# Nanobody variants against tubulin-specific chaperone A

The target is tubulin-specific chaperone A from Spirurina.

Target sequence: MADAALLKEVNIKTGIVKRLVKELACYKKEAEKEESKLKSMKADPKADEYLVKKQAEVLQDTRQMIPNCTQRVVKALEDLKKVSFLELPS

Starting nanobody, numbered sequentially like the target: QVQLQESGGGLVQAGGSLRLSCAASGSGLRVNLMGWYRQAPGKQRELVAAISKFGIPDYANSVKGRFTISRDNAANTVYLQMNSLKPEDTAVYYCNVEVILGRGLLEDYWGQGTQVTVSS

All structures and binding outcomes here are computer predictions, not measurements.

## 1. What do L33I, F54W and G104R do together?

Computed binding goes down sharply. In the starting nanobody, Leu33 in CDR1 rests against the target's Arg19, Phe54 in CDR2 against Glu23, Cys26 and Tyr27, and the backbone of Gly104 in CDR3 hydrogen-bonds to Asn68. The variant has no reliable pose. Larger side chains may crowd these helices, but no single swap can be blamed.

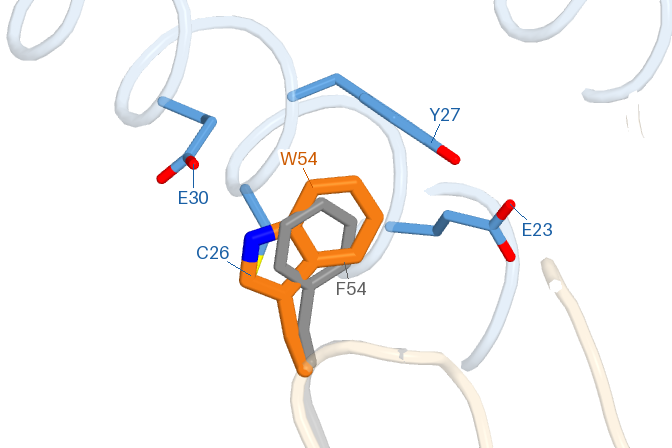
F54W overlaid on the earlier pose, with the old side chain gray, the new one orange, and target residues Glu23, Cys26, Tyr27 and Glu30 blue. These views use one predicted model apiece and draw its polar contacts as dashes; the text counts only contacts that most of the models share.

## 2. How does the nanobody fare with L33W and D58Y?

It comes out behind in the prediction. Both replaced residues touch the target's Arg19, and Asp58 in CDR2 forms a salt bridge with it. Two bulky aromatics may be too much around one arginine, though the pose is too uncertain to tell.

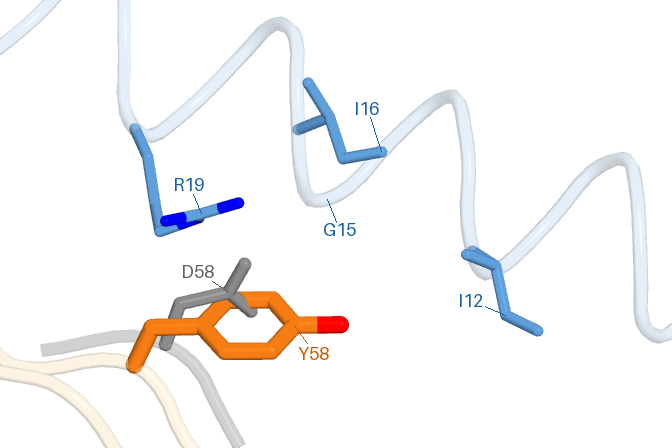
D58Y with the target's Ile12, Gly15, Ile16 and Arg19.

## 3. What happens with S52D and R103G?

Computed binding drops steeply, with no dependable pose. Ser52 in CDR2 only grazes the target's Glu23, so aspartate there could bring two negative charges together. Arg103 in CDR3 bonds to the target's Gln64 through its backbone, which glycine could in principle also do.

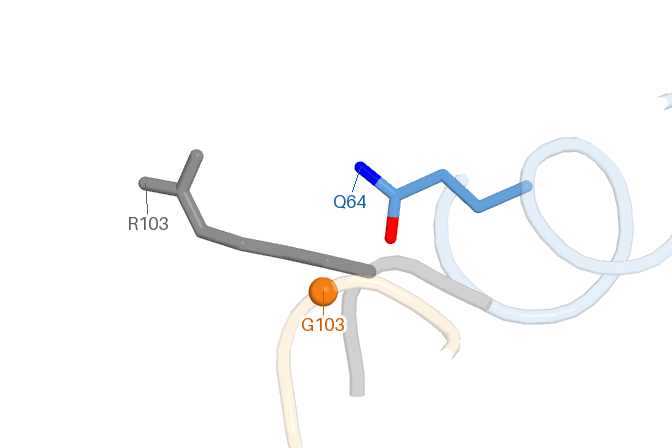
R103G overlaid on the earlier pose, beside the target's Gln64.

## 4. What about R103G paired with G28N?

The prediction is about level, and the starting design remains the incumbent, the best so far. Position 28 in CDR1 has no lasting target contact either way, while Gly103 keeps the backbone bond to Gln64. Other contacts shift, with the target's Glu23 losing Asn32 and Phe54 but gaining Ser52. The arginine side chain looks dispensable, which points to S52D as the likelier problem in the previous variant.

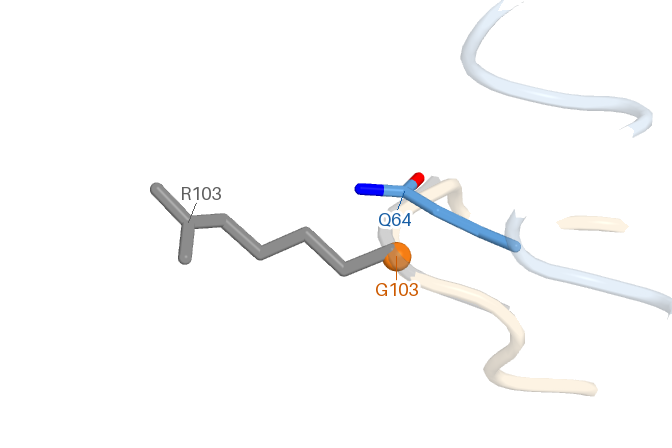
R103G next to the target's Gln64.

## 5. What does D58N do alone?

Computed binding goes up, making this the incumbent. Asn58 trades the salt bridge with the target's Arg19 for a hydrogen bond and settles against Gly15. Elsewhere, the nanobody's framework Glu46 gains a salt bridge to Lys8, and its Leu106 meets Arg72. Burying a charge is costly, so a neutral side chain may sit more easily against this helix.

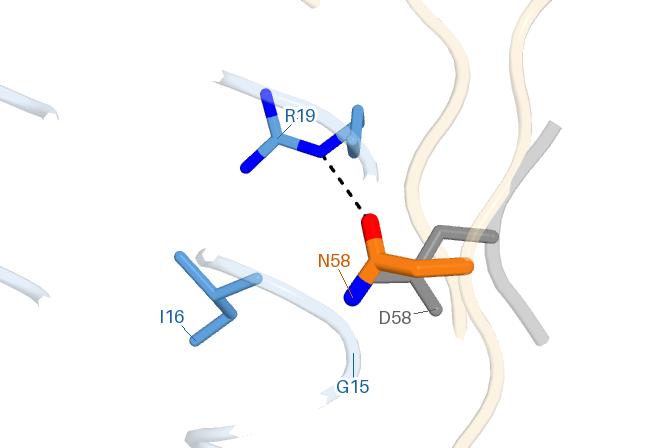
D58N with the target's Gly15, Ile16 and Arg19.

## 6. Where do K53R, N58L and R103G lead?

This variant comes out ahead in the prediction, and all three swaps carry forward. Arg53 in CDR2 keeps lysine's contact with the target's Tyr27 and adds a salt bridge to Glu30. Leu58 gives up the bond to Arg19 but covers Gly15 and Ile16, where glycine's lack of a side chain leaves room for a nonpolar partner. Gly103 still bonds to Gln64, while Leu106 leaves Met65. The swaps share the credit.

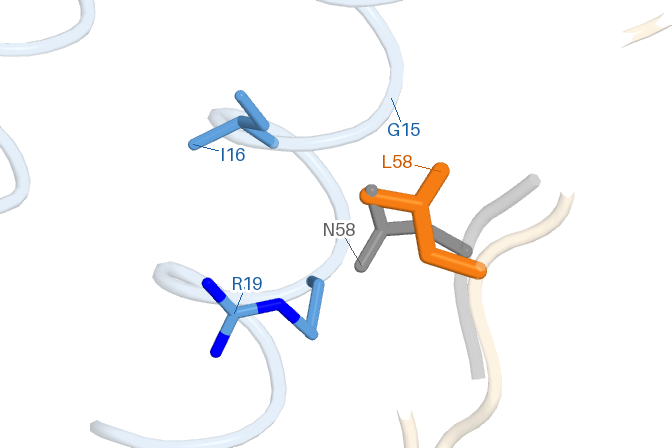
N58L with the target's Gly15, Ile16 and Arg19.

## 7. What is the effect of L106M?

Computed binding goes down. Leu106 in CDR3 lies against the target's Arg72, and methionine keeps that contact while also reaching Met65. Elsewhere, Ile56 gains the target's Glu23, but Arg53 slips off Tyr27. The contacts give no clear explanation, though the more flexible methionine may cost more to hold in place.

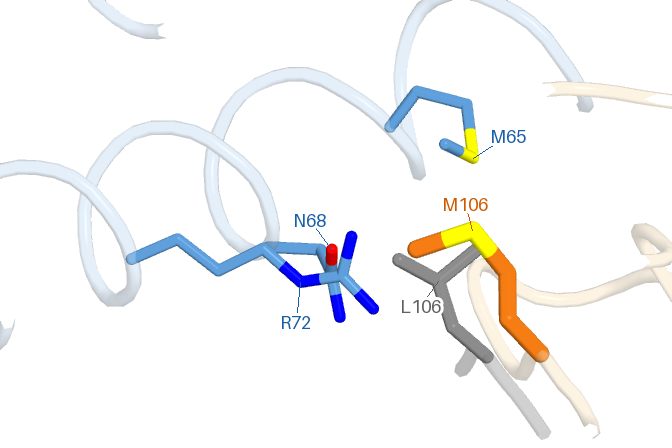
L106M among the target's Met65, Asn68 and Arg72.

## 8. How do R30Y, I56Q and Y59L play out?

The variant falls far behind in the prediction and has no trustworthy pose. The swaps remove the CDR1 arginine modelled in a salt bridge with the target's Asp61, the CDR2 isoleucine lying against Arg19 and Lys22, and a tyrosine that brushes Ile12. Polar glutamine may suit the hydrocarbon stems of Arg19 and Lys22 poorly, but that swap is not isolated.

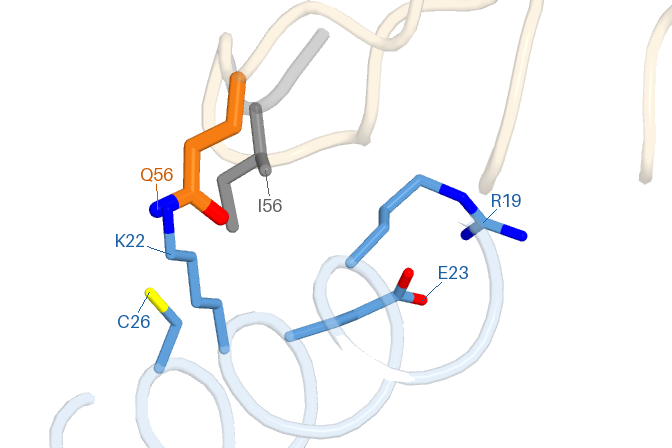
I56Q overlaid on the earlier pose, with the target's Arg19, Lys22, Glu23 and Cys26.

## 9. What follows from R53K, L58N and I100P?

A large fall in computed binding follows, and no pose is convincing. The first two swaps restore residues that an earlier incumbent tolerated, so suspicion rests on I100P. Ile100 in CDR3 presses against the target's Met65, and proline could both shrink that nonpolar contact and bend the loop.

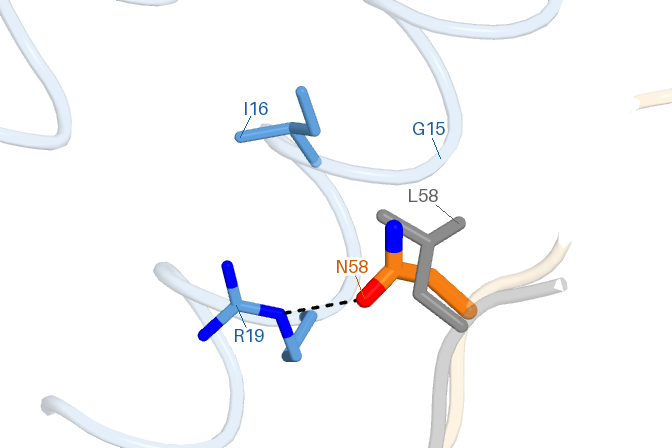
L58N beside the target's Gly15, Ile16 and Arg19.

## 10. What comes of V31I and P57I?

Computed binding goes up, and the pair joins the incumbent. Neither position 31 in CDR1 nor position 57 in CDR2 touches the target consistently, before or after. Neighboring Ile56 gains the target's Glu23, but it also did so with L106M, so that hardly explains the result. An indirect effect on loop shape is possible.

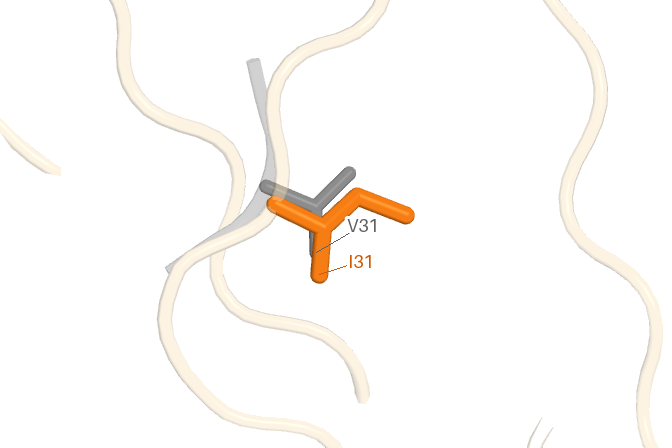
V31I, with no target residue close enough to be drawn.

## 11. How does L106K compare with the incumbent?

It comes out far behind in the prediction. Lys106 still lies against the target's Arg72, now placing positive charge beside positive charge. The nanobody's Glu98 gains a salt bridge to that arginine, but hydrogen bonds from Asn32 to Glu23 and from Gly103 to Asn68 disappear. Together with the methionine result, this suggests a preference for leucine's branched, nonpolar shape.

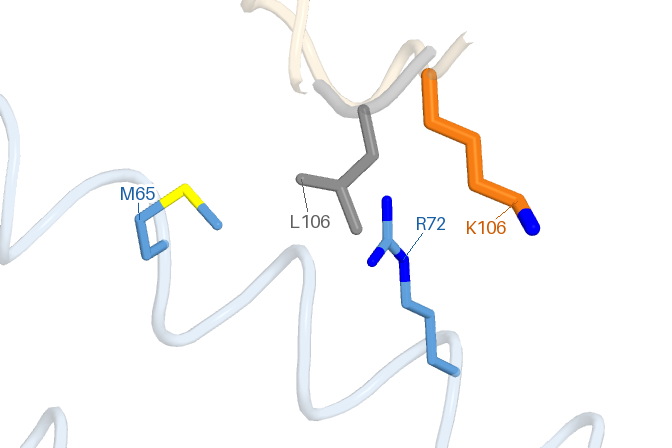
L106K with the target's Met65 and Arg72.

## 12. What happens with L33Q and Y59F?

Computed binding goes down a long way. Gln33 only skims the target's Arg19, where leucine sat firmly, and Phe59 loses tyrosine's faint touch on Ile12. Ile56 also leaves Arg19, Leu58 shifts from Ile16 to Arg19, and Gly103 loses its bond to Gln64. Weaker nonpolar cover from position 33 is a plausible cause, though Y59F may contribute.

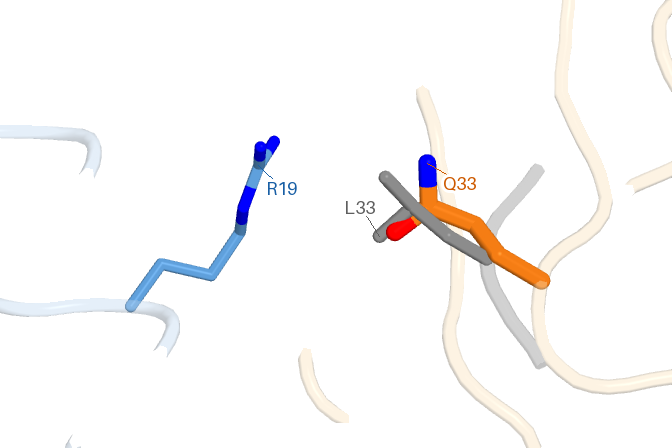
L33Q beside the target's Arg19.

## 13. What does G104Y change?

The variant comes out behind in the prediction. Tyr104 keeps the backbone bond to the target's Asn68 and adds contact with Gln64. However, Gly103 loses its bond to Gln64, and Glu23 exchanges the nanobody's Asn32 and Phe54 for Ser52. The ring seems to find room by disturbing the fit elsewhere.

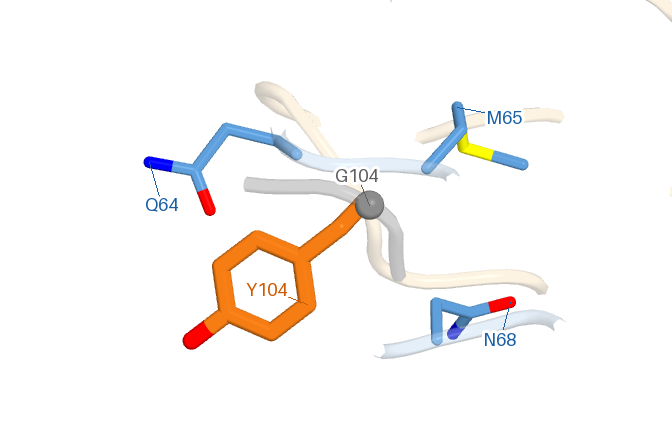
G104Y with the target's Gln64, Met65 and Asn68.

## 14. How do L58V and Y59S fare?

Computed binding goes down. In the incumbent, Leu58 spans the target's Ile12, Gly15 and Ile16, whereas the shorter valine touches Gly15 and Arg19 and misses both isoleucines. Ser59, like tyrosine, merely brushes Ile12. Reach may matter at position 58 as well as nonpolar character, although the swaps are not separated.

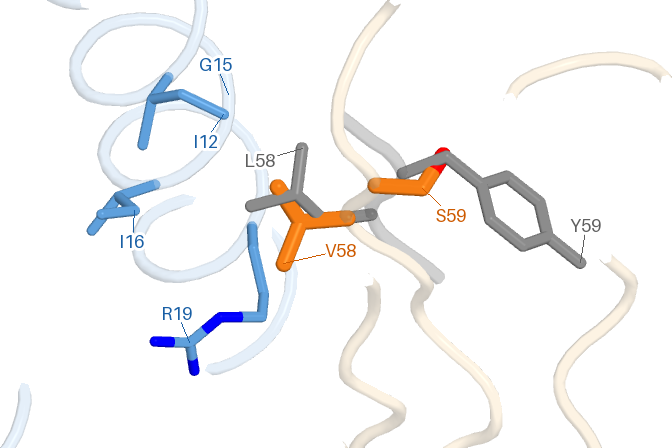
L58V and Y59S with the target's Ile12, Gly15, Ile16 and Arg19.

## 15. Where do G55E, L58N and G103R leave the design?

They leave it behind in the prediction. Position 55 in CDR2 makes no sustained target contact with either residue. Asn58 bonds to the target's Arg19 but abandons Ile12, Gly15 and Ile16, and Arg103 keeps the backbone bond to Gln64 while losing the one to Asn68. These losses may outweigh a new salt bridge from the nanobody's Glu98 to Arg72.

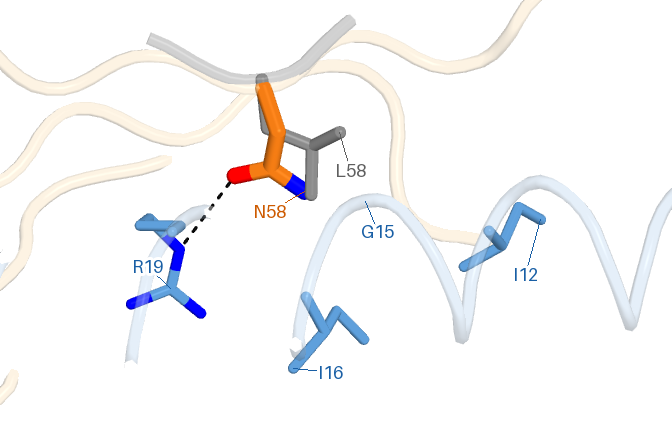
L58N with the target's Ile12, Gly15, Ile16 and Arg19.

## 16. What do Y59I, G104Y and L106D add up to?

Computed binding plunges, and the pose is uncertain. Tyr59 has little contact to lose, but G104Y was already unfavorable alone. Aspartate at 106 might seem a natural partner for the target's Arg72, yet it removes leucine's nonpolar surface, and any charge attraction fails to rescue this combination.

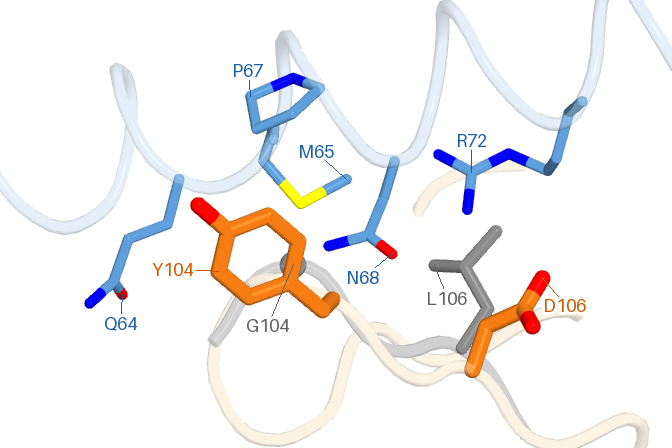
G104Y and L106D overlaid on the earlier pose, with the target's Gln64, Met65, Pro67, Asn68 and Arg72.

## 17. What is the result of I31V, R53K and L58D?

The variant lands far behind in the prediction. Position 31 stays clear of the target. Lys53 loses the salt bridge and only grazes the target's Tyr27 and Glu30, while Asp58 scarcely meets Gly15, Ile16 and Arg19. Leu106 regains Met65, but Ile100 leaves it, and Gly103 loses Asn68. The loosened CDR2 contacts probably contribute.

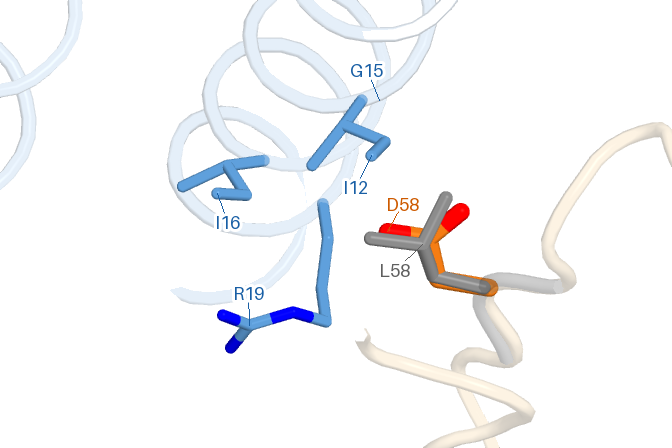
L58D with the target's Ile12, Gly15, Ile16 and Arg19.

## What does this target want from a binder?

The best design is variant 10, which carries V31I, K53R, P57I, D58L and R103G. Its computed binding is far above the starting design's, and its interface is modelled with confidence.

Final sequence: QVQLQESGGGLVQAGGSLRLSCAASGSGLRINLMGWYRQAPGKQRELVAAISRFGIILYANSVKGRFTISRDNAANTVYLQMNSLKPEDTAVYYCNVEVILGGGLLEDYWGQGTQVTVSS

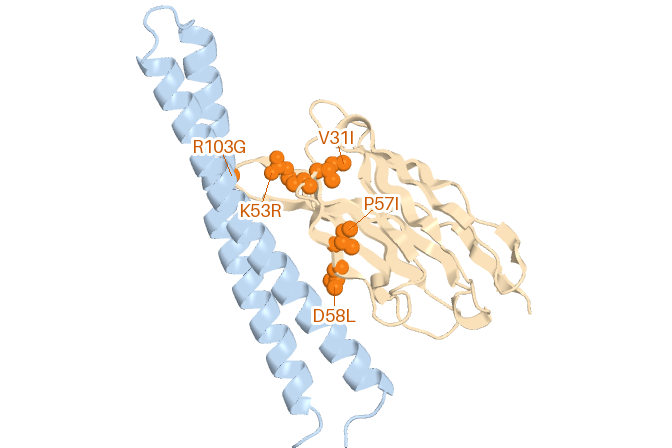
The final complex, with the target pale blue, the nanobody pale orange and side chains that differ from the start as orange spheres.

The predictions favor nonpolar side chains laid along the target's helices. The nanobody's Leu58 covers Ile12, Gly15 and Ile16, with framework Leu47 also on Ile12. Leu33 and Ile56 lie against Arg19, and Phe54 spans Glu23, Cys26, Tyr27 and Glu30. In CDR3, Ile100 meets Met65 and Leu106 meets Arg72.

Polar contacts complete the modelled fit. The nanobody's Arg53 pairs with Glu30, Glu46 pairs with Lys8, and Asn32 bonds to Glu23 and Tyr27. Gly103 bonds to Gln64 and Asn68, and Gly104 to Asn68, both through the backbone, so neither needs a side chain.

The clearest things to avoid, judging from single swaps in the predictions, are aspartate at 58, tyrosine at 104, and methionine or especially lysine at 106. Combined swaps argue more tentatively against aspartate at 52, glutamine at 33 or 56, and proline at 100.